BrnT is the toxin of a bacterial toxin-antitoxin pair, and the target in this case was a BrnT family protein from the Telluria group.

Target sequence: MVITFDPKKDKLNQRKHGISLSAASAFDWDNAVIWTDQRYHYSELRECALGSIADRLYFLVFVDEHFAMRVISLREASRSEVKRYAFEKT

The site centered on the loop formed by E65, H66 and F67, between strands carrying F62 and D64 on one side and A68, M69 and R70 on the other. It also took in M1, W29, I34 and the stretch from S43 to E47, mixing acidic and hydrophobic surface. The binder was an antibody Fv.

Starting design: VH: DVQLVESGGGLVQPGGSRKLSCSASGFTFSTSPMHWVRQAPEKGLEWVAYITGDGGTIYYADTVKGRFTISRDDPKNTLFLQMTSLRSEDTAMYYCVRFPALFGDYYKDFWGQGTTLTVSS VL: DIVMTQATSSVPVTPGESVSISCRSSKSVLNIPGTNELYWFLQRPGQSPQLLIYRASNRYSGVPDRFSGSGSGTAFTLTISRLEAEDVGVYYCMQLVEPPATFGAGTKLELK

Computed backbone of the complex, before any changes:
């Protein structure tokens, strides 16, 4: 699966969260918890995922494009998201 | 309702060119990955090409690579397949396709009715 | 490229019986755990293909519950219980995990 992203979004993500969207290429999909983003009405279908990069849990927003994954944002998981991840894995 | 309508087929000579169109409605075209699939007479299905919603990633089947170009005009909700250096093996029904998304059920599988390309001397 | 193999090209069938169609891939079609990018289509004569099963085991909207999909990784089965005459046609499996997308050669169900 190819990771893609908007360079402007990547710069914003680096400024806001200190991480490049390209880091999503190391995301642990095998153990991820994934759901459709229902926080706002988007013009496109967006998915949310909680999963590890190295030994830390991250929150990823992306669009599924079959052979490519367009990454929208990536940041470390919040405390509540860590709890959600732990709950979903039981 | 979702609708995909292909057009632009017909008879062409070997070595010729043709541009297929697919008009889309009933869904958000500009964020949907799109595919072309073809079926030669009395044969199975063959995937031809793919383009992401933003147009940034494109793949082709080896059988058409270098000869076919997939593109999209999002304001017009239209998918294209520009074909050049056509061969008799390219004779097929061509379908514009939107496959289901990896997650959830928000993208539905949709096939157009197809448009027939015949490459014959 | 991932090769999709449907070993049986044609199956004679009788309405009311159950039939199973096999599909094997040369590589795993798992994209994410529990998510097999394996699809089943039916093409009736003179029609465009129609989706029956997505992601190996999920029935597409409006598909009768006599159709079911199973399998994981590299081996998949479409099962039709209580087969009806309208179920004849060619069944294709397809992977959408990596380019190029590939179809099996098809399995034709035809009345005895």
């Amino acid at each position: 699966m190819v990771i893609t992203f908007d360079p402007k979004k990547d710069k914003l993500n680096q400024r806001k969260h200190g991480i490049s969207l390209s880091a999503a290429s190391a995301f642990d999909w095998d153990n991820a918890v994934i759901w459709t983003d229902q926080r706002y009405h988007y013009s496109e279908l967006r998915e949310c995922a909680l999963g590890s990069i190295a030994d830390r849990l991250y929150f990823l927003v992306f669009v599924d494009e079959h052979f490519a994954m367009r990454v929208i944002s990536l940041r470390e998981a919040s405390r509540s998201e860590v709890k959600r991840y732990a709950f979903e894995k039981t | 309702d979702v609708q995909l309508v292909e057009s632009g087929g017909g008879l062409v000579q070997p070595g010729g060119s043709r541009k297929l169109s697919c008009s889309a409605s009933g869904f958000t075209f500009s964020t949907s990955p799109m595919h072309w699939v073809r079926q030669a007479p009395e044969k199975g299905l063959e995937w031809v090409a793919y383009i992401t919603g933003d147009g940034g990633t494109i793949y082709y089947a080896d059988t058409v690579k270098g000869r076919f170009t997939i593109s999209r005009d999002d304001p017009k909700n239209t998918l294209f397949l520009q074909m050049t250096s056509l061969r008799s093996e390219d004779t097929a029904m061509y379908y514009c396709v939107r496959f289901p998304a990896l997650f959830g059920d928000y993208y539905k599988d949709f096939w157009g009715q197809g448009t027939t390309l015949t490459v014959s001397s | 490229d991932i090769v999709m193999t449907q070993a049986t090209s044609s199956v004679p069938v009788t309405p009311g019986e159950s039939v199973s169609i096999s599909c094997r891939s040369s590589k795993s079609v798992l994209n994410i755990p529990g998510t097999n990018e394996l699809y089943w289509f039916l093409q009736r004569p003179g029609q465009s293909p129609q989706l029956l099963i997505y992601r190996a085991s999920n029935r597409y909207s409006g598909v009768p519950d006599r159709f079911s999909g199973s399998g994981s990784g590299t081996a998949f089965t479409l099962t039709i219980s209580r087969l009806e005459a309208e179920d004849v046609g060619v069944y294709y499996c397809m992977q959408l995990v990596e380019p190029p997308a590939t179809f099996g050669a098809g399995t034709k169900l035809e009345l005895k």

The prefixes H: and L: mark the antibody's heavy and light chains, each numbered sequentially, and unprefixed residues belong to the target. Each trial applied swaps to the best design so far, called the template. All structures and binding effects came from computation, and none from experiment.

## Trial 1: CDR-H2

H:Y50->L/H:Y59->H came out behind the starting design in the prediction. Both new side chains still lay against F67, but leucine lacked the hydroxyl with which H:Y50 could hydrogen-bond to the backbone of E65, F67 and A68. Backbone bonds to D64, E65 and H66 vanished elsewhere, and a new salt bridge from H:D54 to R70 apparently did not compensate.

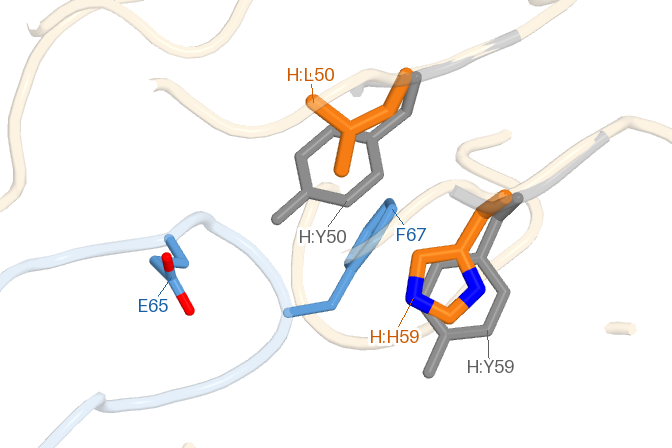
H:Y50->L/H:Y59->H near E65 and F67, the old binder laid onto the new pose, with old side chains gray, new ones orange and target residues blue. Here and below, any dashes link polar atoms that lie close in one sampled model; the text follows the consensus of the predictions, so the two can differ.

## Trial 2: CDR-H3 and CDR-L1

H:Y106->N/L:P33->I was predicted to improve binding, and both swaps entered the template. Asparagine kept the tyrosine's contact with L45. In CDR-L1, proline had rested against acidic D30, whereas isoleucine reached W29 and I34. This better hydrophobic match was a plausible source of the gain, although neither swap was tested alone.

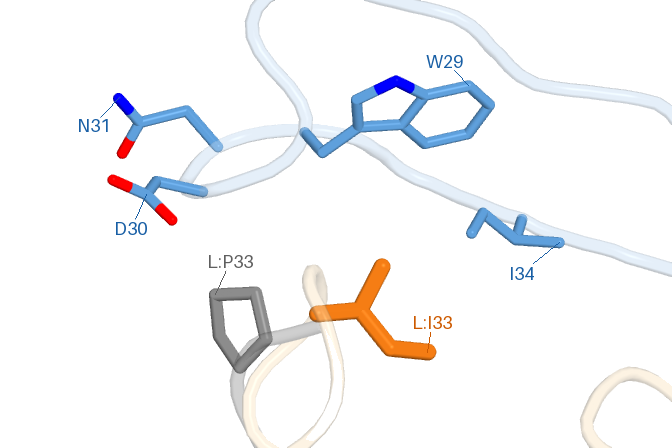
L:P33->I beside W29, D30, N31 and I34.

## Trial 3: CDR-H1 and CDR-H2

With H:H35->N/H:Y50->K, predicted affinity decreased sharply. The histidine had hydrogen-bonded to H66, while the shorter asparagine made no lasting contact. Lysine still touched F67 and bonded to the E65 backbone, but lost the bond to the F67 backbone. H66 gained a partner in L:E37 and lost one in H:F99.

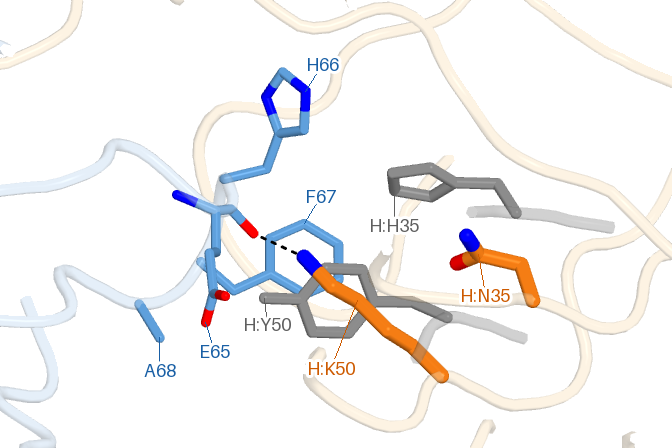
H:H35->N/H:Y50->K with E65, H66, F67 and A68.

## Trial 4: CDR-H3 and CDR-L3

H:F103->V/L:L96->G was expected to reduce affinity. The phenylalanine had spanned I34, E47, F62 and D64, with a backbone bond to D64, whereas valine only grazed S43. Glycine gave up most of the leucine's contact with H66 and F67. The pose shifted, probably because hydrophobic bulk was removed from both chains.

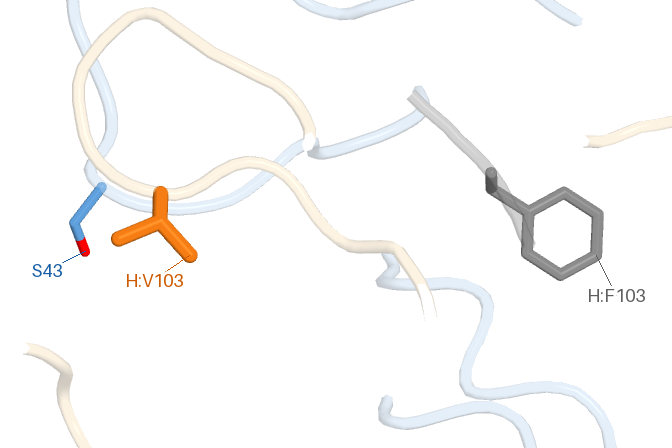
H:F103->V near S43, with the old binder laid onto the new pose.

## Trial 5: CDR-H2 and CDR-L1

H:Y50->P/L:I33->H fell far behind in the prediction. No reliable pose emerged, so the new contacts could not be read. In general, proline cannot reproduce a tyrosine's side-chain hydrogen bonds, and histidine is a more polar partner than isoleucine for W29 and I34.

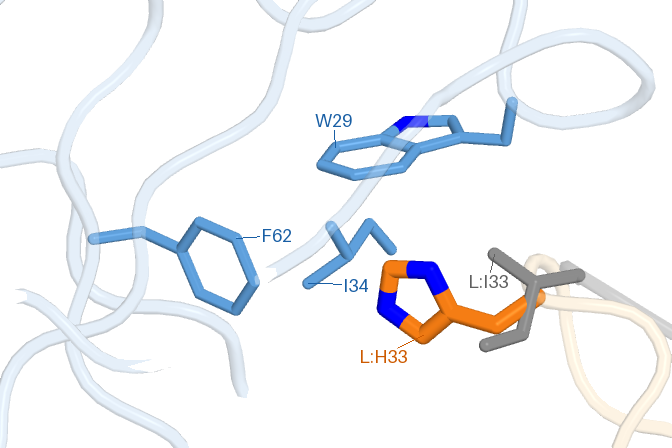
L:I33->H near W29, I34 and F62, with the variant laid onto the template's pose.

## Trial 6: CDR-H2

A large drop in predicted affinity followed H:Y50->I/H:Y59->E. Isoleucine stayed against F67 but could not bond to the loop's backbone, and glutamate abandoned the contact H:Y59 had made with F67. Losing both aromatic neighbors of F67 seemed to outweigh a salt bridge gained between H:D54 and R70.

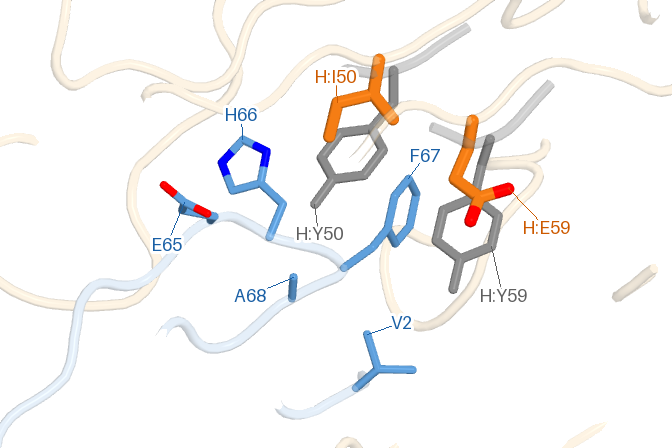
H:Y50->I/H:Y59->E with V2, E65, H66, F67 and A68.

## Trial 7: CDR-H3 and CDR-L3

H:D105->T/L:P99->W was predicted to impair binding severely. The aspartate had only brushed T36, and threonine held no contact. Tryptophan met F67 as proline had, but the pose moved, separating H:Y59 from F67 and breaking the bonds from H:H35 and H:F99 to H66. The bulky indole may have crowded the space around F67.

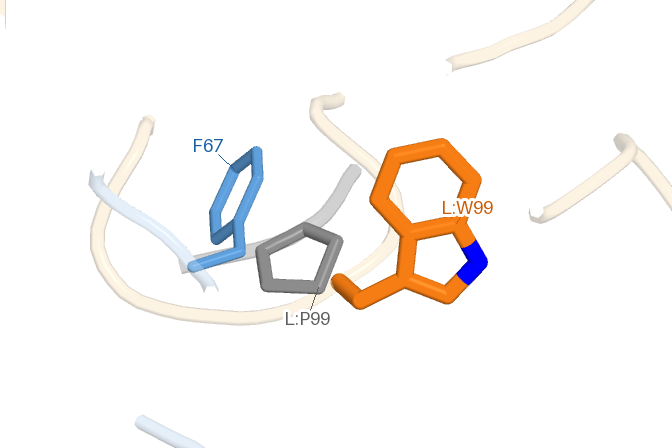
L:P99->W next to F67.

## Trial 8: CDR-H1 and CDR-L3

H:P33->Y/L:P99->Y was expected to reduce affinity greatly. The heavy-chain proline had fitted against E65 and H66, and the light-chain proline against F67. The variant could not be placed with confidence, so crowding of the target loop by the larger tyrosines remained a conjecture.

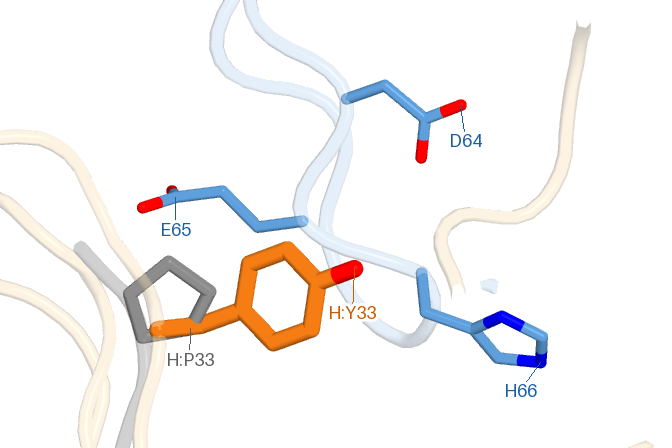
H:P33->Y with D64, E65 and H66.

## Trial 9: CDR-H3 and CDR-L1

Predicted affinity decreased steeply with H:F103->Y/L:I33->G. Tyrosine differs from phenylalanine only by a hydroxyl, yet it lost I34, F62 and the backbone bond to D64, and merely skimmed E47 and D64. Glycine let go of W29 and I34. Together, the swaps probably left this hydrophobic patch poorly covered.

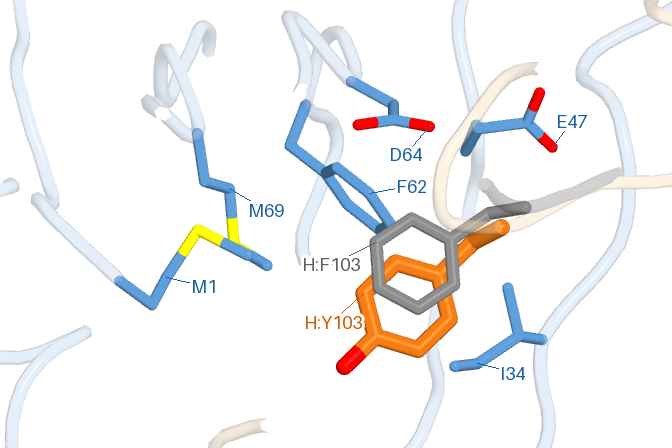
H:F103->Y with M1, I34, E47, F62, D64 and M69.

## Trial 10: CDR-H2

In the prediction, H:Y50->E/H:G53->P came out far behind. Glutamate touched F67 and bonded to H66, but dropped the tyrosine's bonds to the loop backbone. Proline, which has no amide hydrogen, lost the glycine's backbone bond to E65 and lay against E44. H:D54 gained a salt bridge with R70 but also neared E44, a likely repulsion.

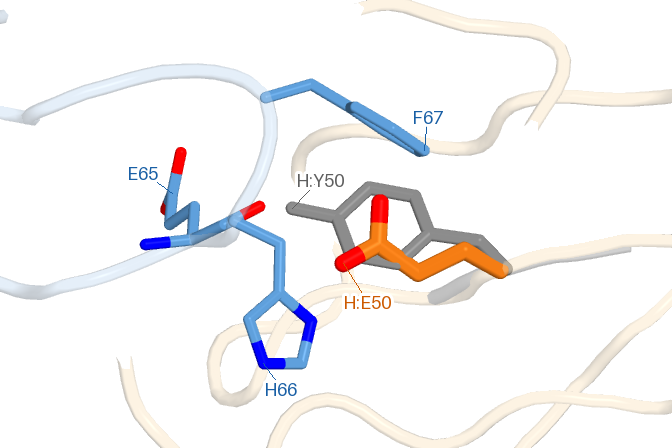
H:Y50->E near E65, H66 and F67, with the old binder laid onto the new pose.

## Trial 11: CDR-H3 and CDR-L1

H:A101->G/L:I33->D was predicted to impair binding heavily. Alanine had made marginal contact with D64 and H66, and glycine retained only that with D64. Aspartate gave up the isoleucine's hold on W29 and I34 and put a negative charge near D64, which probably repelled it. Backbone bonds to E65 and H66 were also lost.

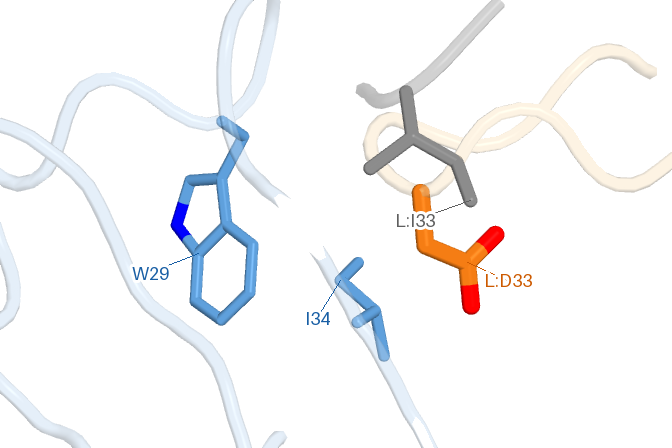
L:I33->D beside W29 and I34.

## Trial 12: CDR-H3 and CDR-L1

H:N106->Q/L:I33->W left predicted affinity about the same, and the template was retained. Tryptophan kept W29 and I34 and extended to M1, F62, D64 and M69, while glutamine loosened the contact with L45. The patch evidently had room for a large hydrophobic group, and the two effects may have canceled.

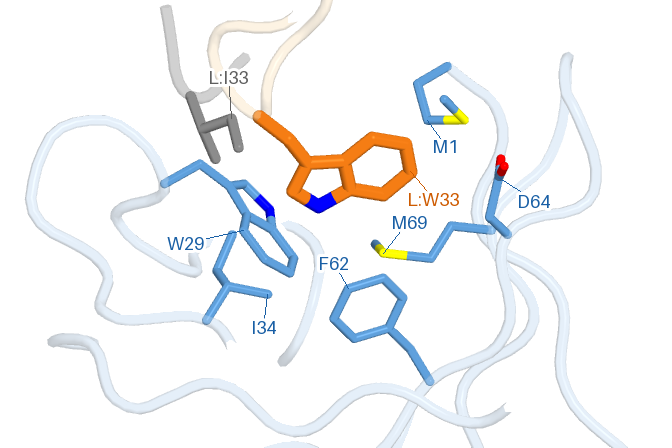
L:I33->W among M1, W29, I34, F62, D64 and M69.

## Trial 13: CDR-H1 and CDR-H2

H:H35->L/H:Y50->L came out behind in the prediction. H:L35 lost the histidine's bond to H66, and H:L50 touched F67 without bonding to the loop backbone. The H:F99 bond to H66 went too. Nonpolar side chains seemed a poor substitute where the target offered hydrogen-bond partners.

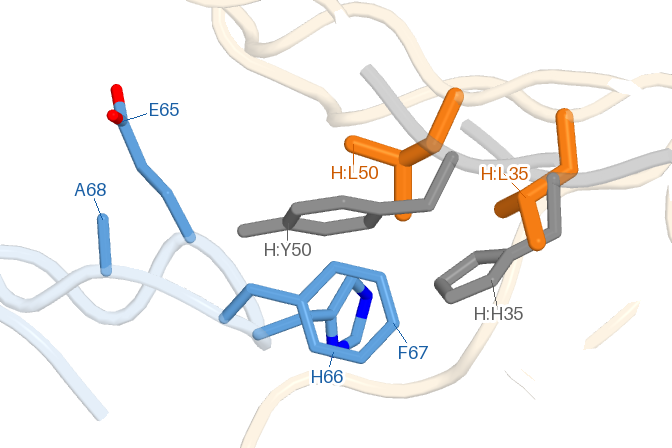
H:H35->L/H:Y50->L with E65, H66, F67 and A68.

## Trial 14: CDR-H3

For H:F99->Q/H:P100->S, predicted affinity decreased. Both original residues had bonded to H66 through their backbones, but glutamine only brushed it and serine lost contact. The pose shifted, bringing CDR-H2 against V2 and T4 and parting H:H35 from H66. The original side chains may have held the backbone in the shape that H66 required.

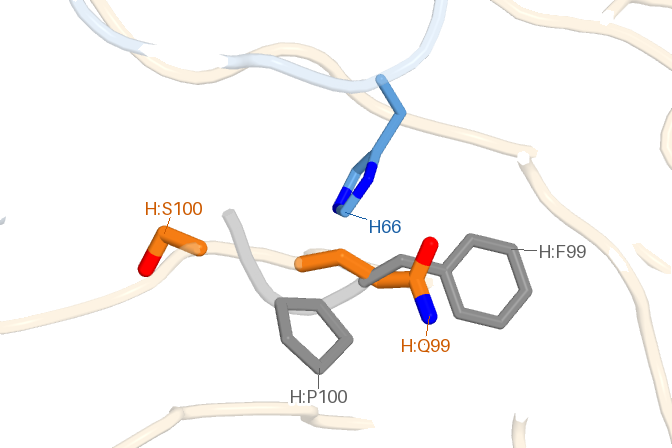
H:F99->Q/H:P100->S near H66, with the old binder laid onto the new pose.

## Trial 15: CDR-H1 and CDR-L1

H:P33->L/L:I32->L was expected to reduce affinity substantially. H:L33 still met E65 and H66, but neighboring backbone bonds to both were lost, as was the contact of H:Y59 with F67. L:L32 left W29 for M1 and I3. The larger residue at H:33 may have displaced the target loop.

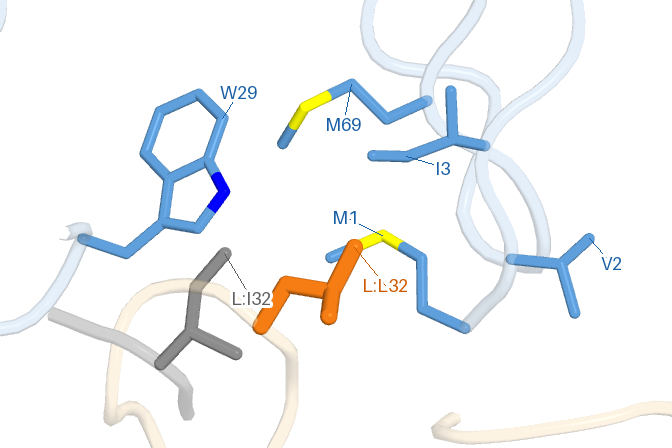
L:I32->L with M1, V2, I3, W29 and M69.

## Trial 16: CDR-H2 and CDR-L1

The prediction put H:Y59->E/L:I32->L behind the template. Glutamate again failed to keep the tyrosine's contact with F67, as might be expected of a charge offered to a phenyl ring. Leucine this time kept W29 and added I3, but its neighbor L:I33 lost I34.

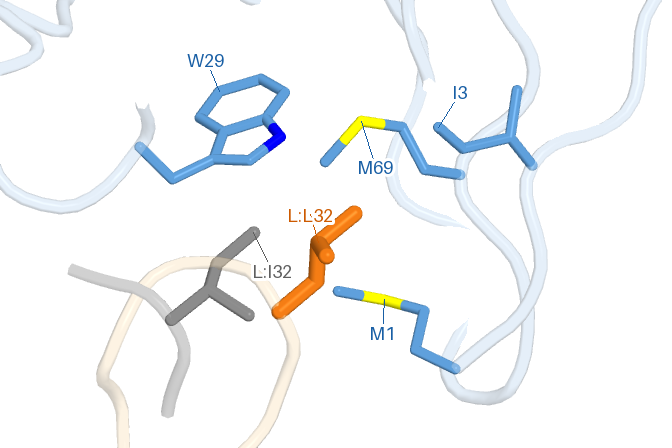
L:I32->L with M1, I3, W29 and M69.

## Trial 17: CDR-H2 and CDR-H3

H:Y50->W/H:G104->A was predicted to impair binding. Tryptophan lay against E65 and F67 and kept the bond to the E65 backbone, but lost the one to F67, and H:Y59 slipped off F67. Alanine gave up the glycine's faint contact with T36 and E47. Aromatic character alone did not appear to replace the tyrosine's geometry.

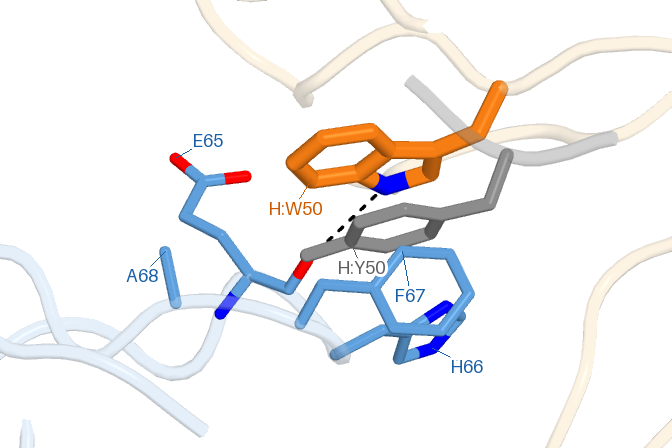
H:Y50->W with E65, H66, F67 and A68.

## Trial 18: CDR-H2 and CDR-H3

H:G53->A/H:A101->G was expected to enhance affinity, and both swaps were kept. Their own contacts did not explain this: H:A53 lost the backbone bond to E65, and H:G101 touched D64 and H66 as lightly as alanine had. However, H:L102 gained F62 and H:D105 gained L45, so glycine may have let CDR-H3 settle more closely. The result also pointed to L:I33->D as the likelier liability in trial 11.

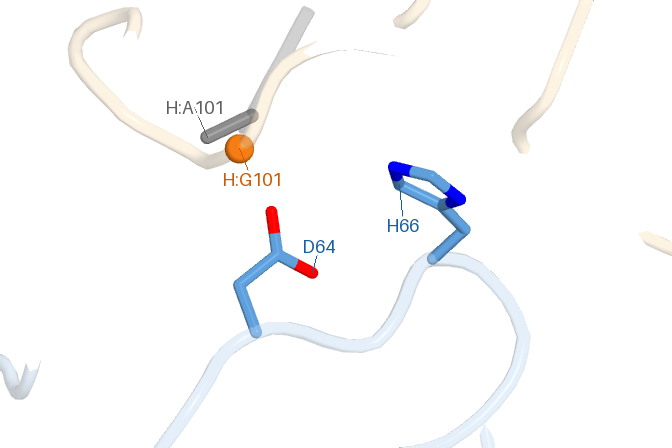
H:A101->G beside D64 and H66.

## What the predictions favored

The best design carried H:G53->A/H:A101->G/H:Y106->N/L:P33->I. It came out far ahead of the start in the prediction, with a moderately confident interface.

Final design: VH: DVQLVESGGGLVQPGGSRKLSCSASGFTFSTSPMHWVRQAPEKGLEWVAYITADGGTIYYADTVKGRFTISRDDPKNTLFLQMTSLRSEDTAMYYCVRFPGLFGDNYKDFWGQGTTLTVSS VL: DIVMTQATSSVPVTPGESVSISCRSSKSVLNIIGTNELYWFLQRPGQSPQLLIYRASNRYSGVPDRFSGSGSGTAFTLTISRLEAEDVGVYYCMQLVEPPATFGAGTKLELK

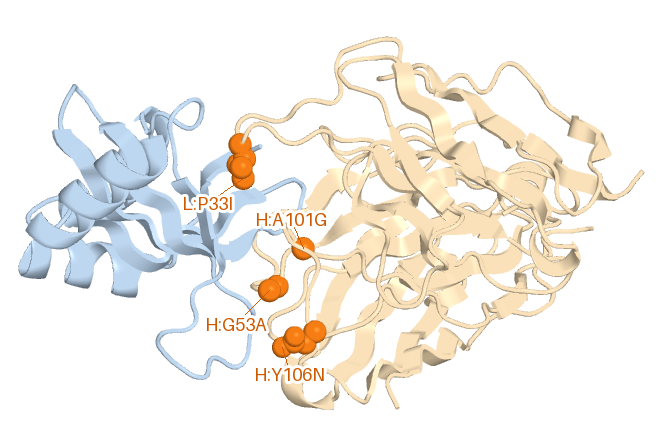
The final complex, with the target pale blue, the binder pale orange and side chains that differ from the start as orange spheres.

Because swaps came in pairs, preferences at single positions were inferences. The predictions favored a close fit around the E65 to F67 loop. H66 took hydrogen bonds from histidine at H:35 and the backbones of H:F99 and H:P100. F67 was surrounded by H:W47, H:Y50, H:Y59, L:L96 and L:P99. Tyrosine at H:50 combined ring contact with bonding to the loop backbone, and every variant replacing it fell behind. Compact prolines suited H:33 and L:99.

The adjoining patch of M1, W29, I34, F62 and M69 favored hydrophobic side chains: isoleucine at L:32 and L:33, with tryptophan tolerated at the latter, leucine at H:102 and phenylalanine at H:103. Small residues at H:53 and H:101 and asparagine at H:106 accompanied the gains. In the final model, D64 formed a salt bridge with L:R55 but remained close to the like charge of L:E37.

The predictions argued against acidic residues at H:50, H:59 or L:33, extra bulk at H:33 or L:99, and stripping side chains from L:33 or L:96. New contacts at the rim, such as the salt bridge to R70, never made up for a loosened hold on the central loop.